Mutants of a nanobody designed against immunity protein Imm1

Target, immunity protein Imm1 from Paenibacillus: MIKSISIDAWNGATFKEEIVVNPTWTDTLSILRKLDGDKFTLVFFEVSDTDSALVGGGPEYFIVSITIDDSIYTLMNDKQGNSEIPLVAGGQLGNYCDNICIELIPMLEVIRYFYETGKLLELHKWKQE

Starting nanobody, numbered sequentially along the chain: EVQLVESGGRLVRTGGSLRLSCAASGFTSRIHVMGWFRQAPGKEREVVAAILVAIDQTTHASFVKGRFTISRDNAKNTVYLQMNSLKPEDTAVYYCAAALSPYAREPEDYDYWGQGTQVTVSS

The predicted pose of the binder on its target:
């Protein structure tokens, strides 16, 4: 059960946190679709003291991290990790290995499954950190 | 409750290197940002570097200009600050801090603080 979802909203060097308590899936999808790597760069899901999720980046590629029972899992694609993609998350530009840079549809699939079940969608690859 | 314990501060010569460590214990899965701050005598506490834990995104203050690097060992819940090319103006008490908010930027956004470790850089 997702307690809240939040997103950063940047205006130059400052930002505001926009929060929705007890979000519906419609709320969640609307917020995730805001991620543009510029004004909106990081979505945080609060579930419990041990469970949470983060989605950073946009508009084309995302970093997806899900924490369950205190363990952090990073969503992987099938790439080799030989190159890096610049993404903005939390208002900060970083370089991320291409094998963790996730496209929109796989991102939405795993987040919807987490929203509905509180679990990792195991059809996808996950790296435990 | 989260506890942070810094170590590694000492006296070093100008141009030297030093590695600080910060071990986190307690309910550490709630921590989303860890950071290093410093405070010189008569100065305000200032951010040196920070890391967004879940995605390993790091930031560094402009005044360190690639001389300092924050890193993390997830298996040990430990963050490090590698400090190279040290200058006398780097002399300060260095603090480890942790935040529950993934959006933490300023000292007031951090929820837990260590006791500090003294770094002194001599001419």
């Amino acid at each position: 059960m997702i307690k809240s979802i939040s997103i950063d909203a940047w205006n130059g060097a400052t930002f505001k946190e926009e929060i929705v308590v007890n979000p519906t899936w419609t709320d969640t999808l609307s917020i995730l679709r805001k991620l543009d790597g510029d004004k909106f760069t990081l979505v945080f899901f609060e579930v419990s003291d041990t469970d949470s999720a983060l989605v950073g980046g946009g508009p084309e590629y995302f970093i997806v991290s899900i924490t369950i029972d205190d363990s952090i899992y990073t969503l992987m694609n099938d790439k080799q990790g030989n190159s890096e993609i610049p993404l903005v998350a939390g208002g900060q530009l970083g370089n991320y290995c291409d094998n963790i840079c996730i496209e929109l549809i796989p991102m939405l699939e795993v987040i919807r499954y987490f929203y509905e079940t509180g679990k990792l969608l195991e059809l996808h690859k996950w790296k435990q950190e | 409750e989260v506890q942070l314990v810094e170590s590694g501060g000492r006296l070093v010569r100008t141009g030297g290197s030093l590695r600080l460590s910060c071990a986190a214990s307690g309910f550490t899965s709630r921590i989303h940002v860890m950071g290093w701050f410093r405070q010189a005598p008569g100065k305000e506490r200032e951010v040196v570097a920070a890391i967004l834990v879940a995605i390993d995104q790091t930031t560094h203050a402009s005044f360190v200009k690639g001389r300092f690097t924050i890193s993390r060992d997830n298996a040990k819940n430990t963050v490090y600050l590698q400090m190279n090319s040290l200058k006398p103006e780097d002399t300060a008490v260095y603090y480890c801090a942790a935040a529950l908010s993934p959006y933490a930027r300023e000292p007031e956004d951090y929820d837990y603080w260590g006791q500090g470790t003294q770094v002194t850089v001599s001419s």

All structures and binding changes described here were computed predictions, not experimental observations.

1. Owing to p.Thr59Asp in the nanobody's CDR2 loop and p.Arg105Trp in its CDR3 loop, the complex was predicted to weaken greatly. In the parent sequence, meaning the best design so far, Thr59 rested against target Gln92, while Arg105 lay on target Trp10 and hydrogen-bonded to the backbone of target Gly90. The mutant could not be placed reliably on the target. The new negative charge or the bulky ring may have been responsible, but their effects could not be separated.

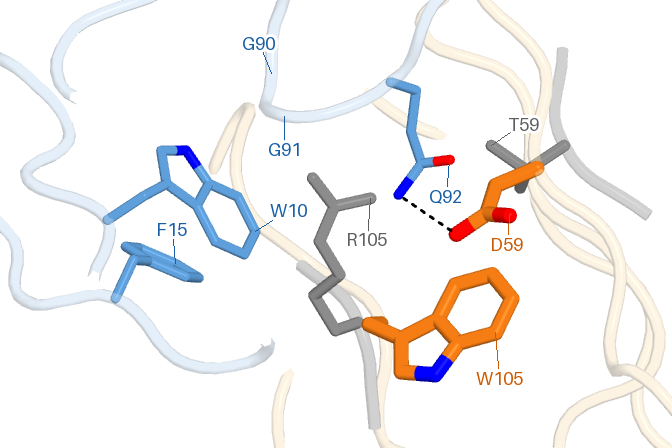
The p.Thr59Asp and p.Arg105Trp mutations, with old side chains in gray, new ones in orange, and target residues including Trp10, Gly90 and Gln92 in blue. Only one of the repeated predictions is pictured each time, with dashes for its possible hydrogen bonds; a bond that most other predictions lack is treated as absent in the text.

2. The model indicated that p.Ala54Phe, in CDR2, greatly weakened the interface. The methyl group of nanobody Ala54 had fitted against Leu54 in a target strand, and no dependable bound structure emerged with phenylalanine. Although both side chains are hydrophobic, the site probably lacked room for a ring.

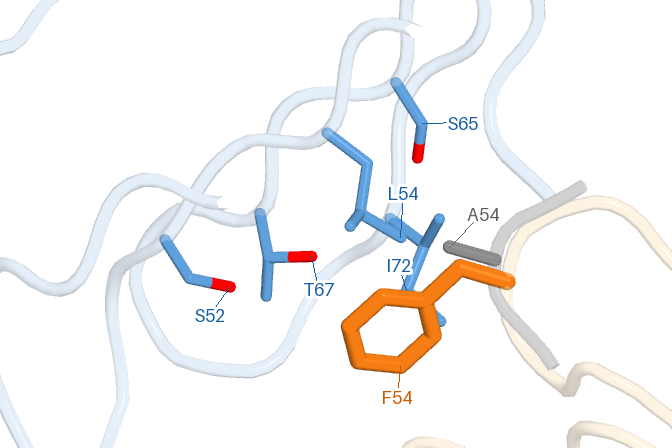
The p.Ala54Phe mutation near target Ser52, Leu54 and Ser65.

3. The binding prediction for p.Val53Gly with p.Gln57Leu, both in CDR2, was a large loss. Val53 had only grazed target Ile72, whereas Gln57 had touched target Ala89 and Gln92 and hydrogen-bonded to the Gln92 backbone and target Tyr96. The mutant's position on the target was uncertain. Leucine cannot form those bonds, and glycine may have loosened the loop, so either could have contributed.

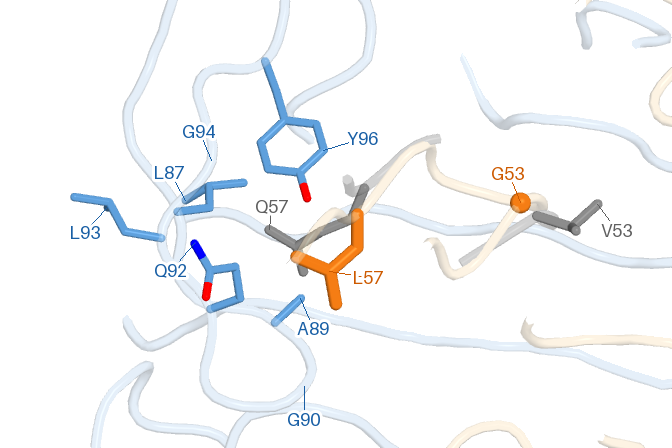
The p.Val53Gly and p.Gln57Leu mutations, shown with target Ala89, Gln92 and Tyr96.

4. Owing to p.Arg105Lys, in CDR3, the modelled complex strengthened. Lysine kept the positive charge, the contact with target Trp10 and the hydrogen bond to the backbone of target Gly90, and it also reached target Phe15. Its slimmer tip may have let it settle against both aromatic rings. The mutation was carried forward into the parent sequence.

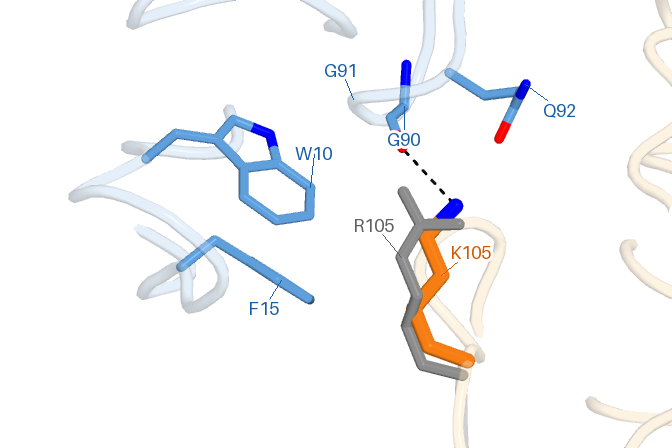
The p.Arg105Lys mutation near target Trp10, Phe15 and Gly90.

5. According to the model, p.Thr59Leu in CDR2 and p.Leu100Phe in CDR3 together strengthened the interface. Leu59 lay against target Gln92 as threonine had, and neither residue at nanobody position 100 touched the target consistently. Elsewhere, nanobody Phe27 gained a contact with target Asp49. The contacts at the mutated sites did not explain the gain, and neither mutation could be credited alone. Both joined the parent sequence.

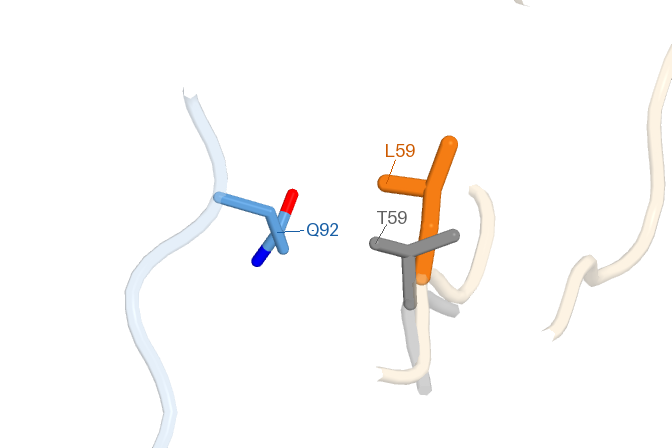
The p.Thr59Leu mutation beside target Gln92.

6. For p.Gln57Met in CDR2 with p.Tyr103Leu in CDR3, the prediction was a large loss of binding. Tyr103 had nestled among target Ser6, Ile7, Asp8, Phe15, Glu17, Leu42 and Phe44, forming hydrogen bonds within that patch. Gln57 had bonded to target Tyr96 and the backbone of target Ala89 and Gln92. No trustworthy complex was obtained, plausibly because leucine could not fill the ring's place and methionine could not replace the amide's bonds. The parent sequence was retained.

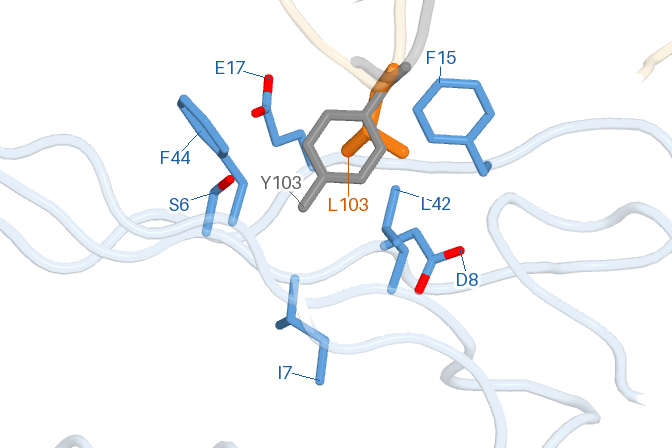
The p.Tyr103Leu mutation among target Ser6, Phe15, Leu42 and Phe44.

7. With p.Gln57Val alone, the complex was predicted to weaken. Valine touched target Ala89 and Gln92 but lost glutamine's hydrogen bonds to their backbone and to target Tyr96. This single mutant suggested that nonpolar contact was a poor substitute for hydrogen bonding at this CDR2 position, and it was not kept.

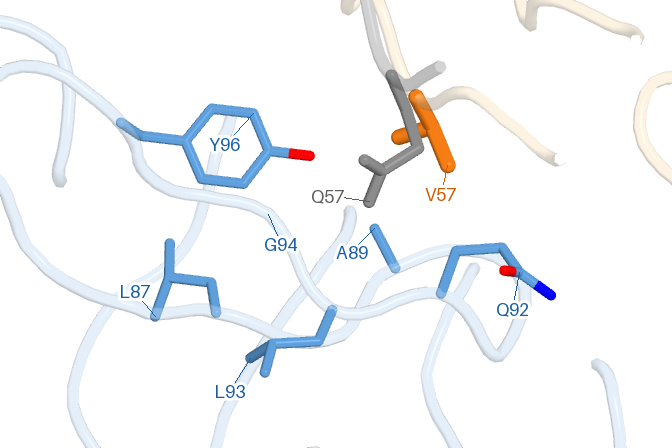
The p.Gln57Val mutation near target Ala89, Gln92 and Tyr96.

8. The model indicated that p.His32Gln in CDR1 and p.Val53Ile in CDR2 strengthened the interface. Gln32 still lay on target Phe44, and Ile53 still only brushed target Ile72. Nearby, the backbone of nanobody Ala54 gained a hydrogen bond to target Ser65, while nanobody Leu52 lost contact with target Leu42. A small shift of CDR2 may therefore have produced the gain, though neither mutation was tested alone. Both entered the parent sequence.

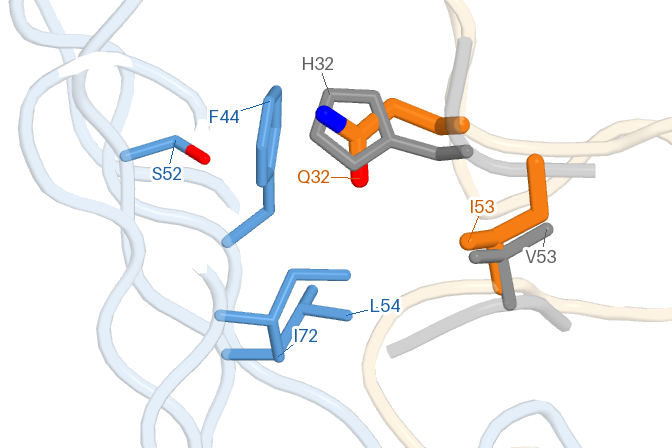
The p.His32Gln and p.Val53Ile mutations with target Phe44, Leu54 and Ile72.

9. The binding prediction for p.Gln57Asn in CDR2 with p.Tyr103Phe in CDR3 was essentially no change. The shorter amide still bonded to target Tyr96 and the backbone of target Gln92, though no longer to Ala89. Phenylalanine preserved tyrosine's packing without its hydrogen bonds, and nanobody Leu52 regained contact with target Leu42. The ring thus appeared to matter more than the hydroxyl. The parent sequence stayed as it was.

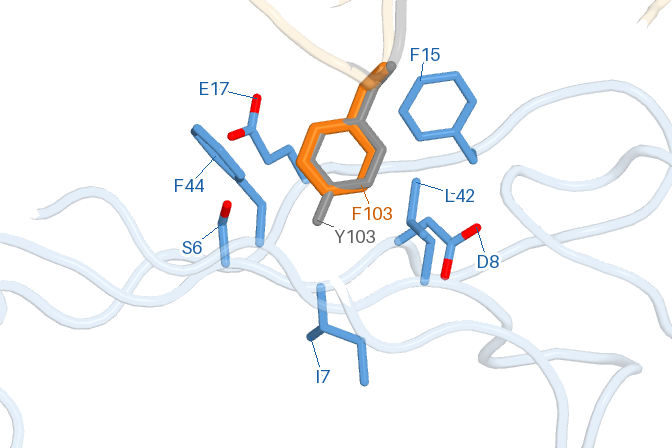
The p.Tyr103Phe mutation among target Ser6, Ile7, Leu42 and Phe44.

10. With p.Gln32Arg in CDR1 and p.Tyr103Phe in CDR3, the complex was predicted to hold about as well as before. Arginine rested on target Phe44, as histidine and glutamine had, which suggested that this contact accepted varied side chains. Phe103 again kept the ring contacts and gave up the hydrogen bonds. Neither mutation was carried forward.

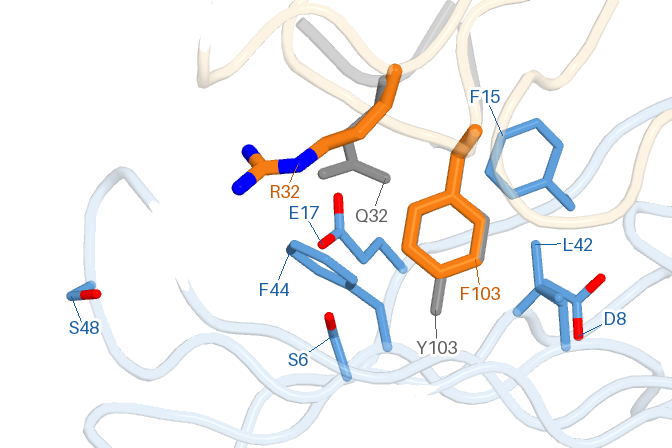
The p.Gln32Arg and p.Tyr103Phe mutations with target Phe15, Phe44 and Ser48.

11. In the model, p.Arg30Asn in CDR1 and p.Ile55Tyr in CDR2 greatly weakened the interface. Asn30 touched target Asp49 and bonded to its backbone, but lacked arginine's salt bridges to target Glu46 and Asp49. Where Ile55 had touched only target Ile63, tyrosine also reached target Leu42, Leu54, Gly56, Ala89 and Tyr96 and hydrogen-bonded to the target backbone. Nanobody Pro102 gained contact with target Leu42. However, nanobody Leu52 left target Leu54, and the bonds from nanobody Ala54 to target Ser65 and from nanobody Tyr103 to target Ile7 disappeared. Lost charge pairing, displacement by the larger ring, or both may have outweighed the added contacts, and the mutant was set aside.

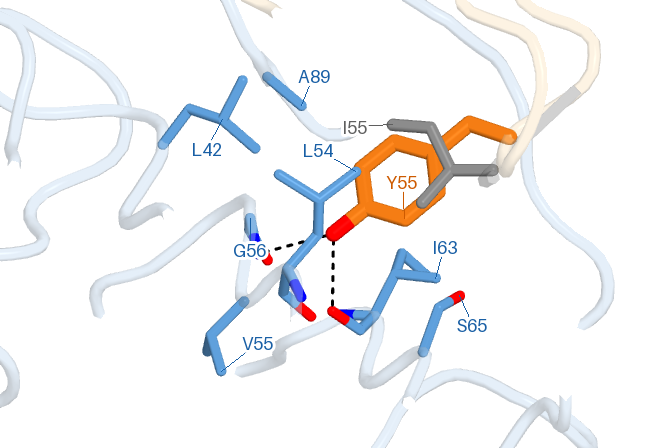
The p.Ile55Tyr mutation among target Leu42, Leu54, Gly56 and Ile63.

12. For p.Ile53Phe, in CDR2, predicted binding was about the same. Like isoleucine, phenylalanine only skimmed target Ile72, so its extra bulk apparently found little to cover. Nanobody Arg30 lost its salt bridge to target Asp49 without evident cost, suggesting that this particular pairing was not essential. The parent sequence kept Ile53.

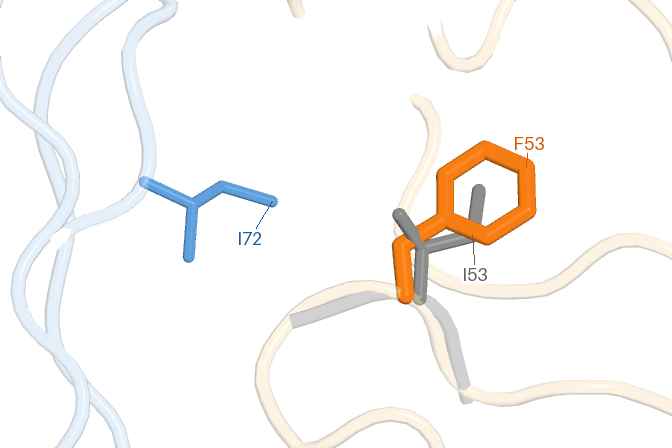
The p.Ile53Phe mutation beside target Ile72.

13. Owing to p.Arg30Gln in CDR1 and p.Ala54Leu in CDR2, the complex was predicted to weaken greatly. The mutant had no reliable binding arrangement and was not kept. Neutral glutamine could not reproduce the salt bridges to target Glu46 and Asp49, and leucine added bulk where alanine had sat close to target Leu54 and Ser65. Crowding would agree with mutant 2, although the lost charge may also have mattered.

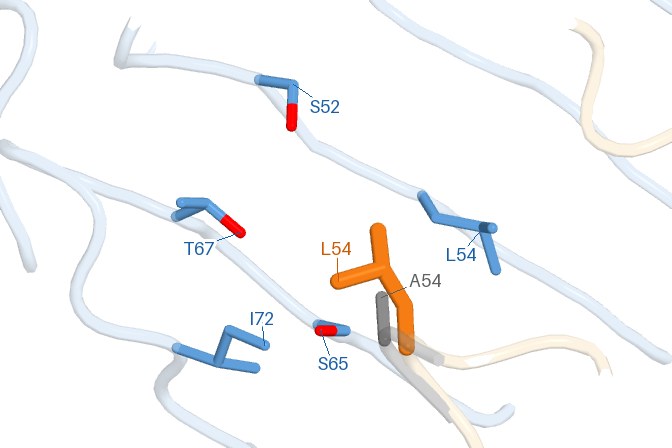
The p.Ala54Leu mutation near target Ser52, Leu54 and Ser65.

14. The model indicated that p.Ser29Tyr and p.Arg30Tyr, both in CDR1, left the interface much weaker. Tyr29 lay against target Thr50 and Asp70 but lost serine's hydrogen bond to Asp70. Tyr30 still touched target Asp49 but formed no salt bridges. Large neutral rings seemed poorly suited to this acidic region, and the parent sequence was retained.

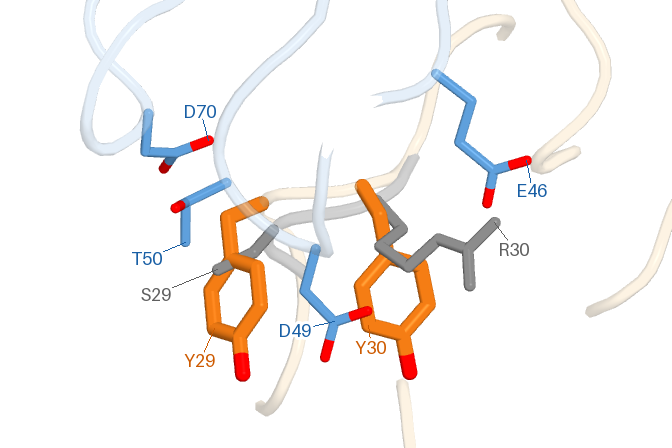
The p.Ser29Tyr and p.Arg30Tyr mutations with target Glu46, Asp49, Thr50 and Asp70.

15. The binding prediction for p.Ser29Ala in CDR1 with p.Tyr103Phe in CDR3 was no appreciable change. Alanine touched target Thr50 and Asp70 without the hydrogen bond, and Phe103 again preserved the ring's packing. Serine's bond therefore seemed dispensable, which pointed to bulk or the loss of Arg30 as the likelier problem in mutant 14. Neither mutation was adopted.

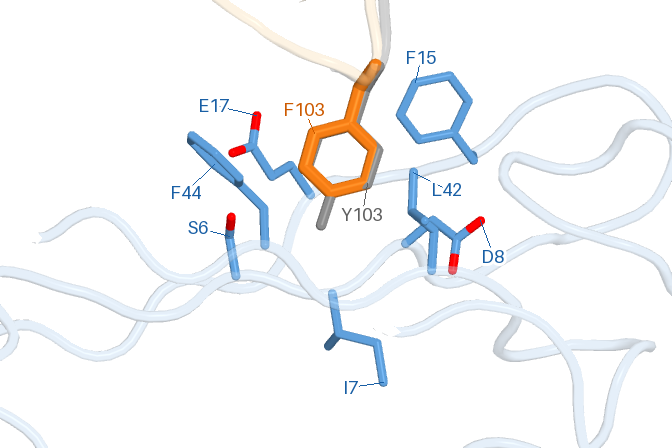
The p.Tyr103Phe mutation among target Asp8, Phe15, Glu17 and Phe44.

The best design overall was mutant 8, which carried p.His32Gln, p.Val53Ile, p.Thr59Leu, p.Leu100Phe and p.Arg105Lys. Its predicted binding was far better than that of the starting nanobody, and its interface was modelled with confidence.

Final nanobody: EVQLVESGGRLVRTGGSLRLSCAASGFTSRIQVMGWFRQAPGKEREVVAAILIAIDQTLHASFVKGRFTISRDNAKNTVYLQMNSLKPEDTAVYYCAAAFSPYAKEPEDYDYWGQGTQVTVSS

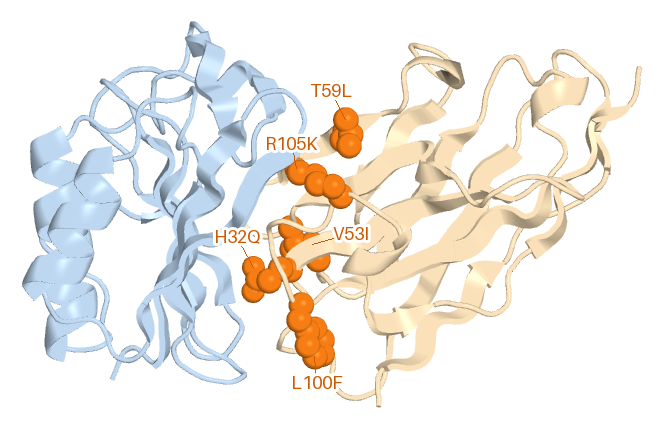
The whole final complex, with the target in pale blue, the nanobody in pale orange and the side chains that differ from the start as orange spheres.

Taken together, the predictions favored an aromatic ring, tyrosine or phenylalanine, at nanobody position 103, set against the target strands bearing Ser6, Phe15, Leu42 and Phe44. They preferred lysine to arginine at 105, beside target Trp10 and Gly90. In CDR2 they favored a small alanine at 54, close to target Leu54 and Ser65, and an amide at 57 able to bond to target Gln92 and Tyr96. Arginine at 30, facing target Glu46 and Asp49, and isoleucine at 55, on target Ile63, also appeared worth keeping, though that evidence came only from double mutants.

Nanobody Gln32 with Ile53, and Leu59 with Phe100, were favored as pairs, and positions 32 and 53 also tolerated larger residues. The predictions argued against bulk at 54 and nonpolar side chains at 57. With less certainty, they also disfavored large rings at 29, 55 and 105, neutral residues at 30, glycine at 53, aspartate at 59 and loss of the ring at 103.